# Swapping side chains in a nanobody against L-threonylcarbamoyladenylate synthase

The target is L-threonylcarbamoyladenylate synthase from Actinomycetota: MNDAVVALRARRPVVLPTDTVYGLMAWPGRPEPVERLYRLKGRDPFKPIALLAASMDALVEALPELDVAQAERFLPGGYTLIVPNPEHRFPWITGADPGTIGVRVPVLPPVTAEIVSAIGYVCATSANAAGGPDPRRLEDVPEEIRSACGAVVDGGELPGVPSTVLDLTSGGGEARVLREGEARP

The starting nanobody, numbered sequentially along its chain, is: AVQLQASGGGFVQPGGSLRLSCAASGFTDSSSAMGWFRQAPGKEREFVSSIILAVDYKNYADSVKGRFTISRDNSKNTVYLQMNSLRAEDTATYYCAKNGNGKYWYGYIYWGQGTQVTVSS

Predicted structure:
Amino acid sequence: MNDAVVALRARRPVVLPTDTVYGLMAWPGRPEPVERLYRLKGRDPFKPIALLAASMDALVEALPELDVAQAERFLPGGYTLIVPNPEHRFPWITGADPGTIGVRVPVLPPVTAEIVSAIGYVCATSANAAGGPDPRRLEDVPEEIRSACGAVVDGGELPGVPSTVLDLTSGGGEARVLREGEARP
Amino acid sequence: AVQLQASGGGFVQPGGSLRLSCAASGFTDSSSAMGWFRQAPGKEREFVSSIILAVDYKNYADSVKGRFTISRDNSKNTVYLQMNSLRAEDTATYYCAKNGNGKYWYGYIYWGQGTQVTVSS
Repeated sequence: MNDAVVALRARRPVVLPTDTVYGLMAWPGRPEPVERLYRLKGRDPFKPIALLAASMDALVEALPELDVAQAERFLPGGYTLIVPNPEHRFPWITGADPGTIGVRVPVLPPVTAEIVSAIGYVCATSANAAGGPDPRRLEDVPEEIRSACGAVVDGGELPGVPSTVLDLTSGGGEARVLREGEARP
Repeated sequence: AVQLQASGGGFVQPGGSLRLSCAASGFTDSSSAMGWFRQAPGKEREFVSSIILAVDYKNYADSVKGRFTISRDNSKNTVYLQMNSLRAEDTATYYCAKNGNGKYWYGYIYWGQGTQVTVSS
């Protein structure tokens, strides 16, 4: 069994390579693992962390209220979608507004895809101090973050291009671009 | 006009208690977060405690956990910070903050004027 899967099941954080940068990840089913991520980053709890799922099926398991037809226009892909969260699921990752949640189903490096698939979904943020530089190589991840994790996987140098953030909460079916990344809607 | 009015600061001996309050007015969104940050001289502003009003989810900085309690009144317009077992390192200007009038990624953080807490040994 992969060490990162063991760590995530033990509610410990991990550092994994993603489609963009090195990610700091935790199991989001309880507040404590997520609160540890916020502490490691020095991140303002008003600011959200994305829910990253291995597949659309796993995302729907996490968020049964998801408008799948709308989400499938962009996912899987290099998007973070901001979607309605009417049941206020995972309030410890939503930041200040529990009525919305950011979701991802990225095309992951094979090692990370296997790990996240074994868990289903994780919360994920960049593996840097808040406001710090994008961690494109494992050596860019601060020592205090690496030493606090139950597993750290080296996937080499990563692209460093962030996801495109789309707001799907307008209710009119319109997607509003909040941040441009590599992917184009 | 939106306003956050913080009160309850003062001078207290170590081991003492204070209760801060923050009244919000002029906001159209009562479901988002309110909370407390603090700034000691020569230091960066740091998070103390927050509550997400719609779900009653409370969060605390490790340095205050078990000593401070955030709460709210039934109107969701006022939050309180009960500060017990105060220490010299709790000395700071305490700022009330509210996220509102925005979405997940664009939420504005509105700041009160702050209230001074001084814990003197």

All structures and outcomes here are computed by a structural model, so they are plausible predictions that no measurement has verified.

## I52N

Would you call I52N a gain or a loss for binding? A large loss, the model predicts. In CDR2, the binder's Ile52 rests against the target's Pro98. With asparagine, the nanobody finds no reliable docking position, which suggests that a polar amide is a poor partner for the proline ring. The starting design remains our reference.

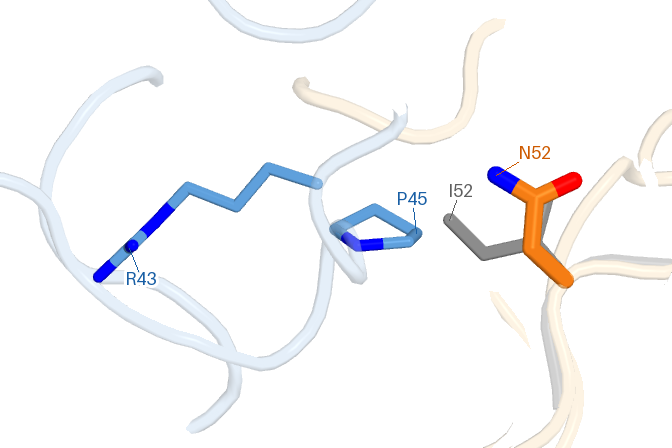
I52N near target Arg43 and Pro45, with the old binder laid onto the new pose, the old side chain gray, the new one orange and target residues blue. Only one of the repeated predictions is pictured each time, with dashes for its possible hydrogen bonds; the description keeps to bonds found in a majority of the models.

## W105I

Weaker or stronger: the binder with W105I? Weaker, by prediction. Trp105 in CDR3 touches the target's Ile82, whereas isoleucine makes no lasting contact. Both are hydrophobic, so the smaller side chain probably lacks the reach.

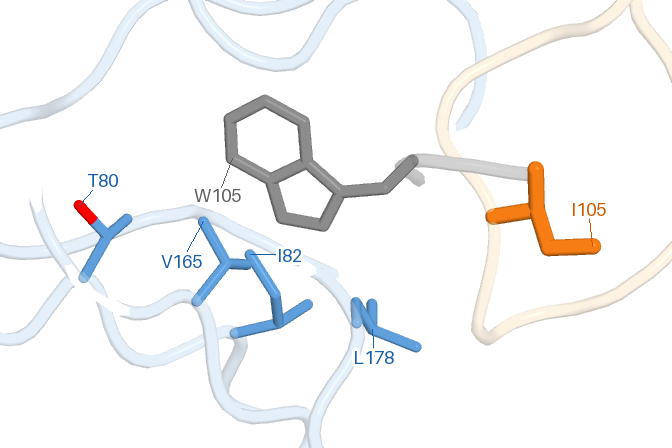
W105I with target Thr80, Ile82, Val165 and Leu178.

## Y57F

Is Y57F affinity-enhancing, affinity-reducing or neutral? Sharply affinity-reducing, as modelled. Tyr57 in CDR2 lies against the target's Trp92 and hydrogen-bonds to its Glu35. Phenylalanine lacks only the hydroxyl, yet the binder's placement becomes uncertain, so that hydrogen bond seems important.

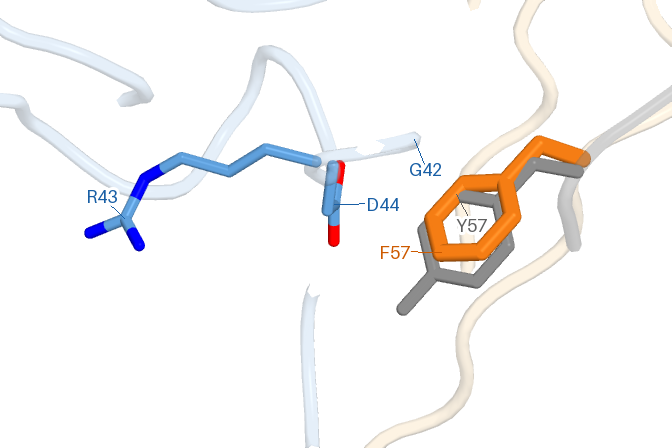
Y57F with target Gly42, Arg43 and Asp44.

## N99V

Is N99V a gain or a loss, in your view? A predicted gain. At this CDR3 position, asparagine and valine both touch the target's Phe46 and Ala96. The partners are unchanged, but they are nonpolar and presumably suit valine better. This design becomes the reference.

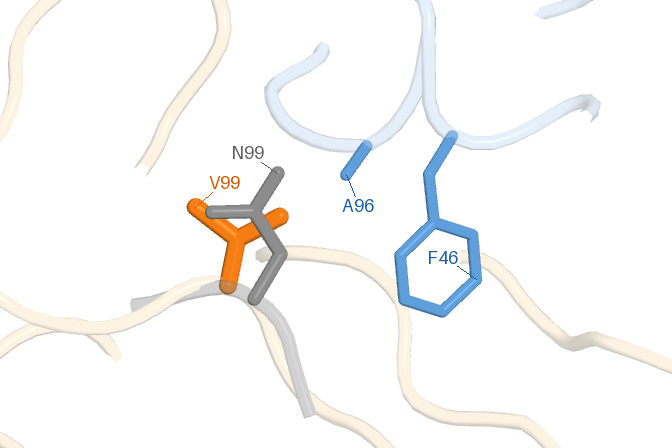
N99V with target Phe46 and Ala96.

## I52N after N99V

With Val99 in the binder, does I52N make binding weaker or stronger? Weaker, the model says. Ile52 now touches the target's Pro91 and Pro98; asparagine keeps Pro98 and hydrogen-bonds to the backbone of target Gly95. The binder's Tyr104 also gains hydrogen bonds to the target backbone at Phe46 and Lys47, while its Tyr57 leaves target Pro31. The added bonds apparently do not repay the lost nonpolar packing.

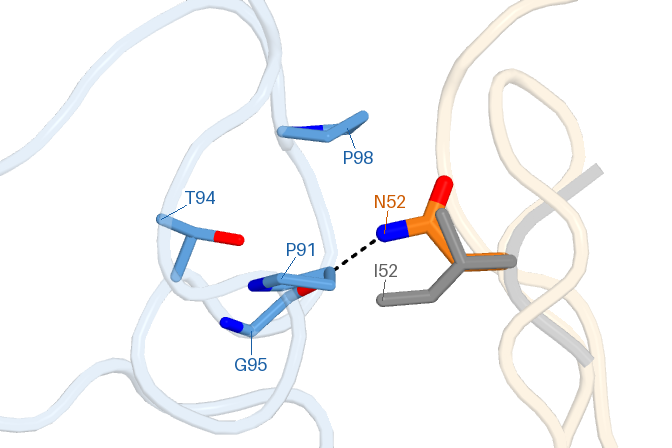
I52N with target Pro91, Thr94, Gly95 and Pro98.

## A33F

How would you classify A33F? Affinity-enhancing, as computed. Ala33 in CDR1 touches the target's Phe46 and Ala96, with a backbone hydrogen bond to the latter. Phenylalanine keeps all this and also reaches target Pro45, while the binder's Ser32 gains a hydrogen bond to the target's Ala96 backbone.

There is a price: the binder's Phe37, Ser50 and Ile52 lose touch with target Asp44, Phe46 and Pro91, respectively. The ring's broader cover of this nonpolar patch probably outweighs that, and A33F joins N99V in the reference.

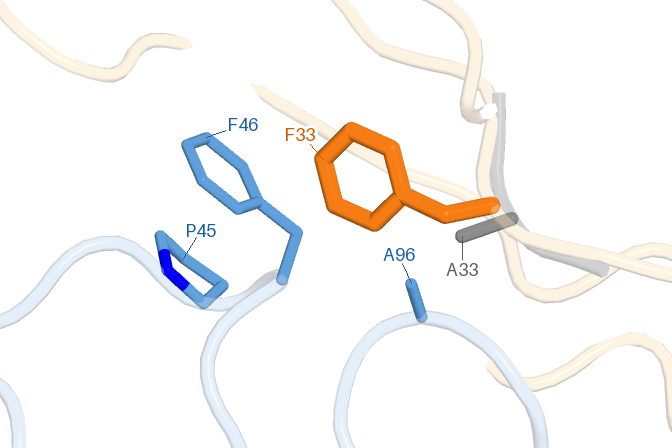
A33F with target Pro45, Phe46 and Ala96.

## Y106I

Does binding gain or lose from Y106I? It is expected to lose. Tyr106 in CDR3 leans on the target's Pro48, while isoleucine finds no steady partner. Aromatic rings often pair well with proline, which may be the advantage here.

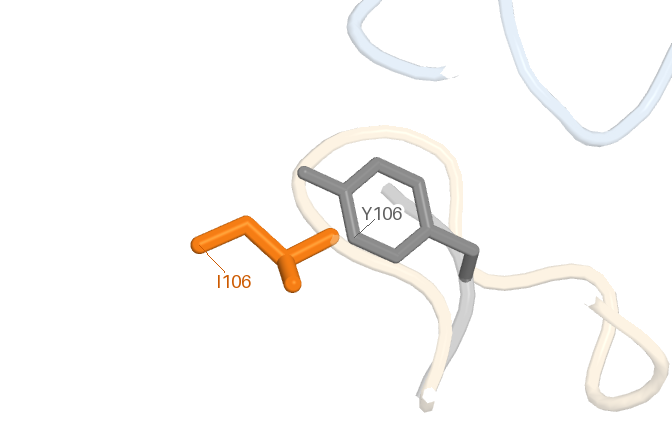
Y106I, with no target residue close enough to draw.

## N101Q

Weaker or stronger with N101Q? Stronger, in the model. Neither amide holds a steady contact with the target from this CDR3 position. Elsewhere, the binder's Val55 picks up target Pro98 and its Val99 settles against target Phe46, while its Ser32 loses the bond to target Ala96. The effect may be indirect, as the contacts offer no clear cause. The swap is carried into the reference.

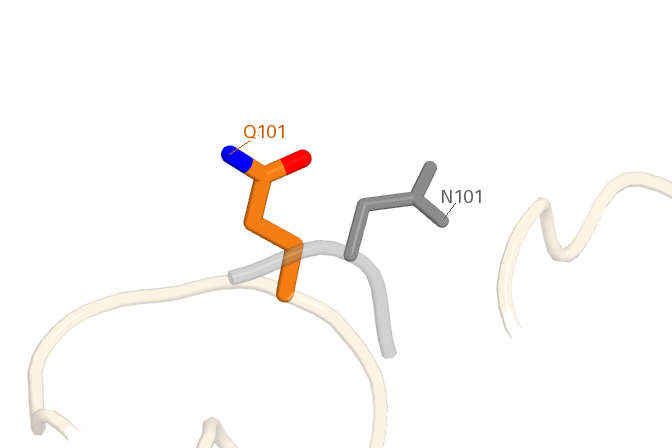
N101Q, with no target residue near enough to show.

## G107L

Does G107L enhance affinity, reduce it or leave it alone? It reduces predicted affinity. Gly107 in CDR3 has no lasting contact, and leucine reaches the target's Ala96. However, the binder's Val55, Val99 and Tyr106 come away from target Pro98, Phe46 and Lys47, respectively. Extra bulk, or the loss of glycine's flexibility, may disturb the surrounding fit.

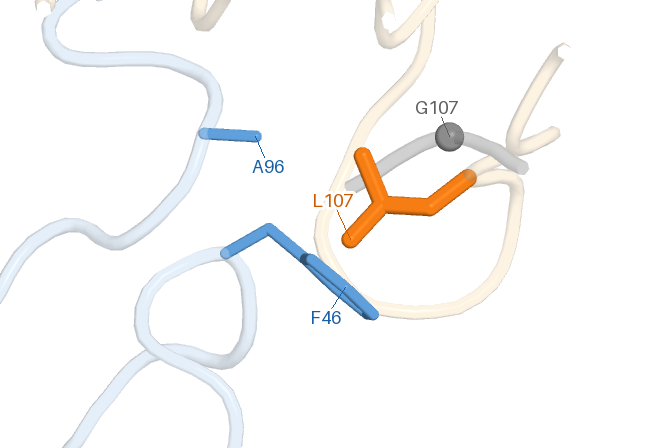
G107L with target Phe46 and Ala96.

## Y57N

Would you expect a gain or a loss from Y57N? The prediction is a heavy loss. In this reference, the binder's Tyr57 nestles against the target's Pro31, Pro91 and Trp92 while hydrogen-bonding to its Glu35. Asparagine gives no dependable complex. It can form hydrogen bonds, but is probably too short and has no ring to offer.

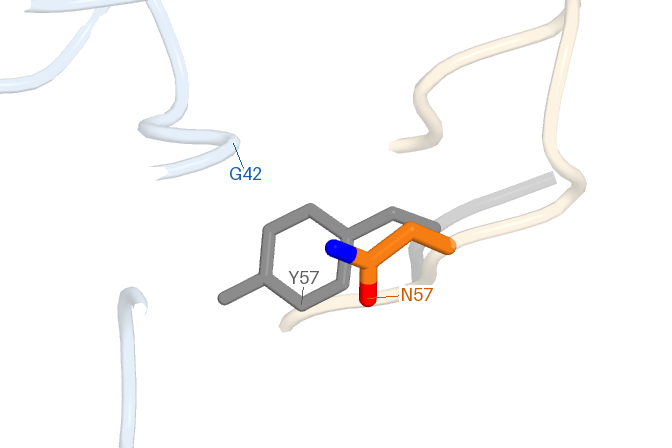
Y57N with target Gly42.

## V55T

Is the binder weaker or stronger with V55T? Far weaker, as modelled. Val55 in CDR2 sits against the target's His88, Pro91 and Pro98. Threonine has nearly the same shape, with a hydroxyl replacing a methyl, yet the docking becomes unreliable. Polarity is the likely trouble.

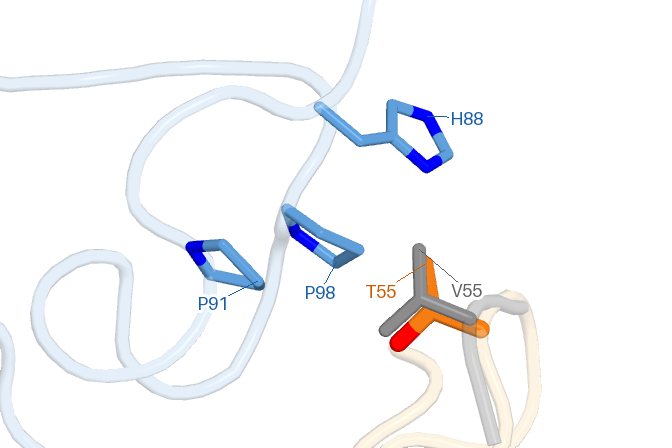
V55T with target His88, Pro91 and Pro98.

## I52N after A33F+N99V+N101Q

How would you classify I52N in the present reference? Strongly affinity-reducing, by prediction. The binder's Ile52 still meets target Pro98, and with asparagine the model cannot place the nanobody with any assurance. The preference for a nonpolar side chain here seems to survive changes in the other loops.

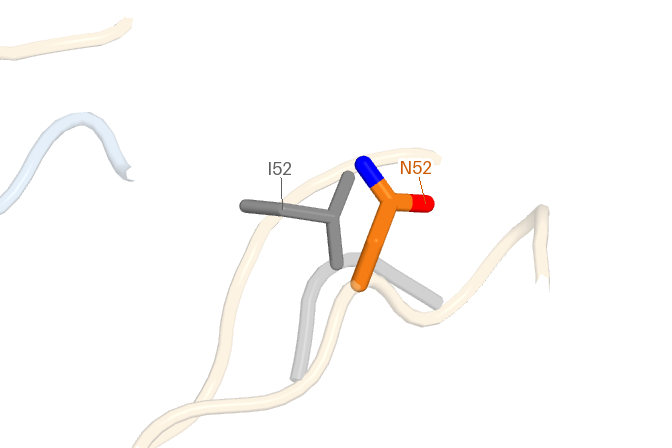
I52N, with no target residue within drawing range.

## I109V

A gain or a loss for I109V? Seemingly neither; the prediction is a wash. Both side chains touch the target's Phe46 from CDR3, so isoleucine's extra carbon looks dispensable. A salt bridge appears between binder Arg45 and target Asp44 without a net benefit, and the reference keeps Ile109.

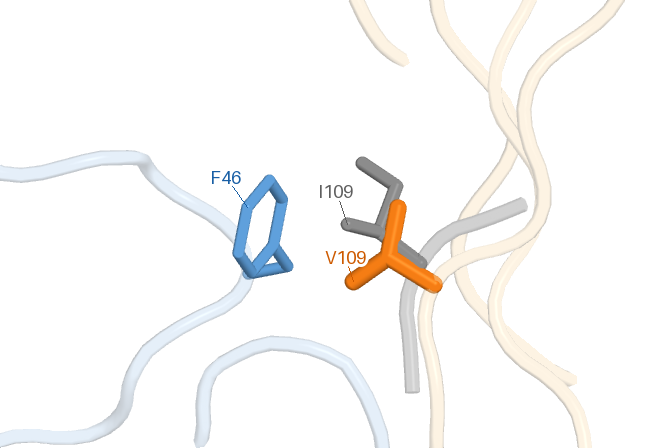
I109V with target Phe46.

## K58T

Weaker or stronger: the binder with K58T? Neither, as computed. Lys58 in CDR2 only grazes the target's Glu35, and so does threonine. The positive charge apparently adds little from there, and the reference stays unchanged.

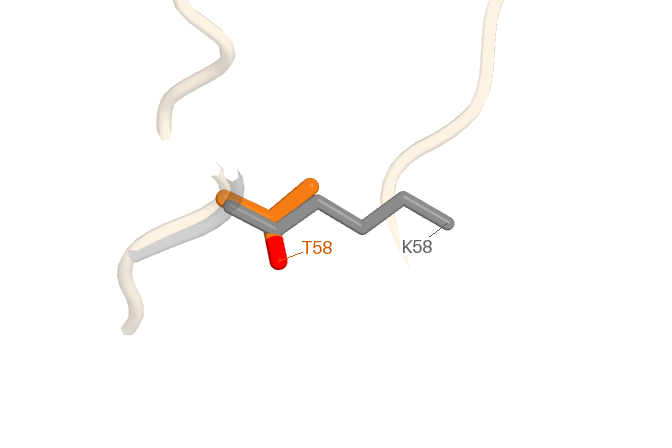
K58T, with no target residue close enough to appear.

## Y57V

Is Y57V enhancing, reducing or neutral for affinity? Greatly reducing, the model predicts. The binder's Tyr57 spans the target's Pro31, Glu35, Pro91 and Trp92, and with valine no convincing arrangement emerges. A short hydrocarbon cannot supply the hydrogen bond and probably cannot fill the space.

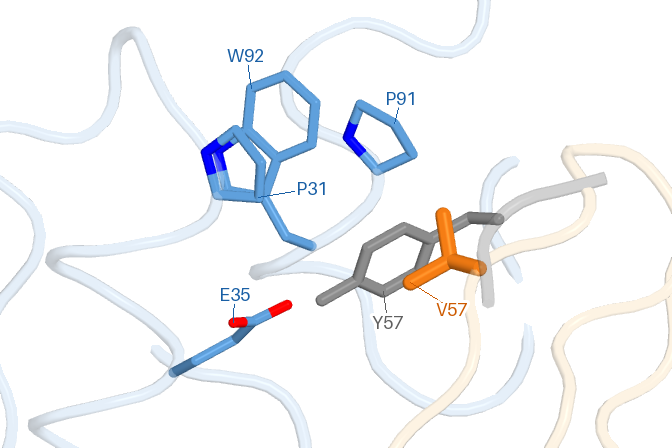
Y57V with target Pro31, Glu35, Pro91 and Trp92.

## Y57I

What do you make of Y57I, gain or loss? A large predicted loss. Isoleucine retains the target's Pro91 and Trp92 but gives up its Pro31 and the bond to its Glu35. The binder's Phe37, Asn59 and Asp62 also lose their packing against target Phe46, Glu35 and Arg39, respectively. Taken with the other steps at this position, this suggests that ring and hydroxyl are needed together.

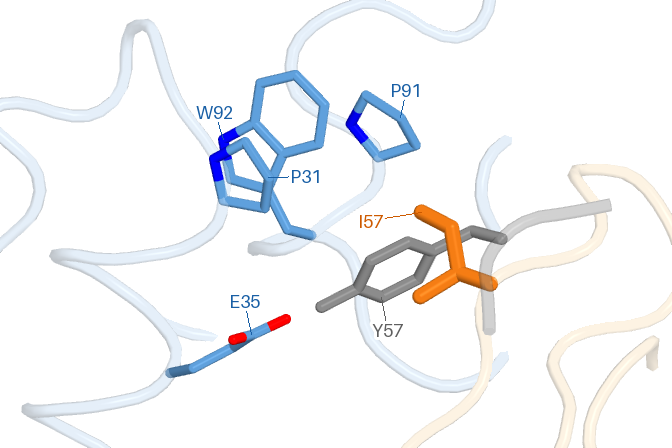
Y57I with target Pro31, Glu35, Pro91 and Trp92.

## F33V

Does F33V leave binding weaker or stronger? Much weaker, by prediction. The binder's Phe33 covers the target's Pro45, Phe46 and Ala96, whereas valine leaves the docking in doubt. Size alone cannot explain this, since the smaller alanine docks in earlier designs. Valine's branching next to the backbone may fit poorly.

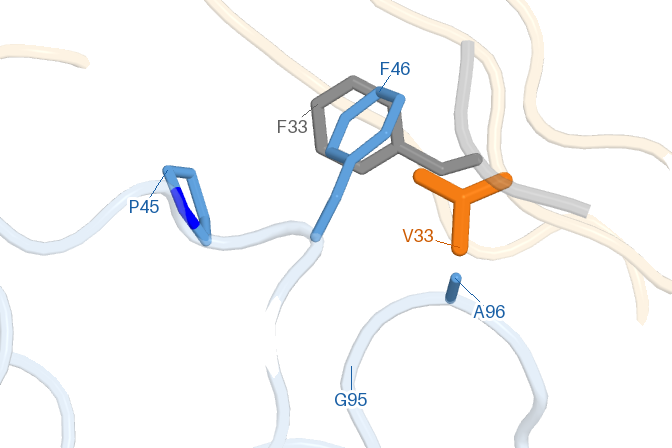
F33V with target Pro45, Phe46, Gly95 and Ala96.

## W105I after A33F+N99V+N101Q

Where would you class W105I in this reference? As severely affinity-reducing, in the model. The binder's Trp105 now touches the target's Pro48, Ile82, Val165 and Leu178, of which isoleucine keeps only Leu178. The penalty is larger than in the starting design, plausibly because the broad indole ring now has more packing to lose.

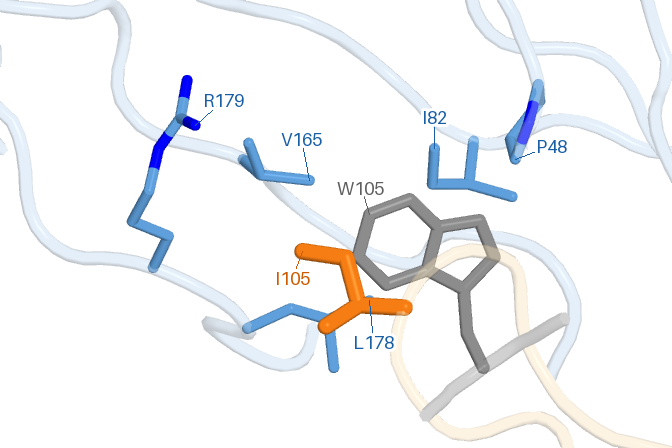
W105I with target Pro48, Ile82, Val165, Leu178 and Arg179.

## What the target wants from a binder

The best design carries A33F+N99V+N101Q and is predicted to bind far better than the start: AVQLQASGGGFVQPGGSLRLSCAASGFTDSSSFMGWFRQAPGKEREFVSSIILAVDYKNYADSVKGRFTISRDNSKNTVYLQMNSLRAEDTATYYCAKVGQGKYWYGYIYWGQGTQVTVSS

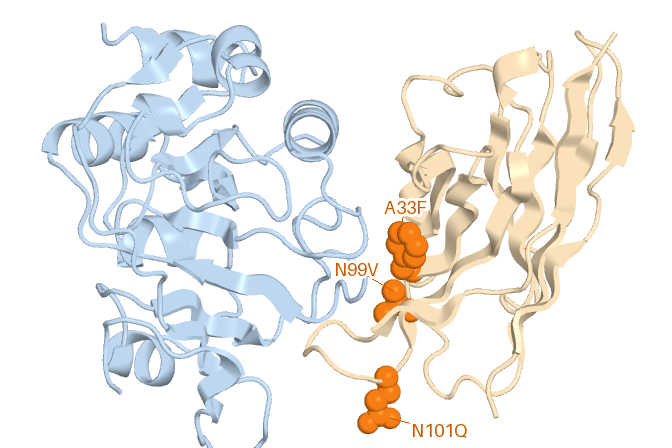
The whole final complex, with the target pale blue, the binder pale orange and the side chains changed by A33F+N99V+N101Q as orange spheres.

The predictions favor nonpolar cover for the target's Pro45, Phe46 and Ala96. The binder supplies it with an aromatic ring at 33, valine at 99 and either isoleucine or valine at 109, supported by framework Phe37 and Phe47.

In CDR2, they favor hydrocarbon side chains at 52 and 55 against the target's Pro91 and Pro98 patch. Position 57 does best with tyrosine, whose ring meets target Pro31, Pro91 and Trp92 while its hydroxyl reaches target Glu35. In CDR3, they favor the large aromatics Trp105 and Tyr106 around target Pro48, along with Gln101 for reasons that remain unclear.

They argue against polar swaps at binder positions 52 and 55, replacing Tyr57, trading the rings at 33, 105 or 106 for branched side chains, and putting leucine in place of Gly107. A new contact or hydrogen bond does not by itself raise predicted affinity, so weigh it against the packing that disappears elsewhere.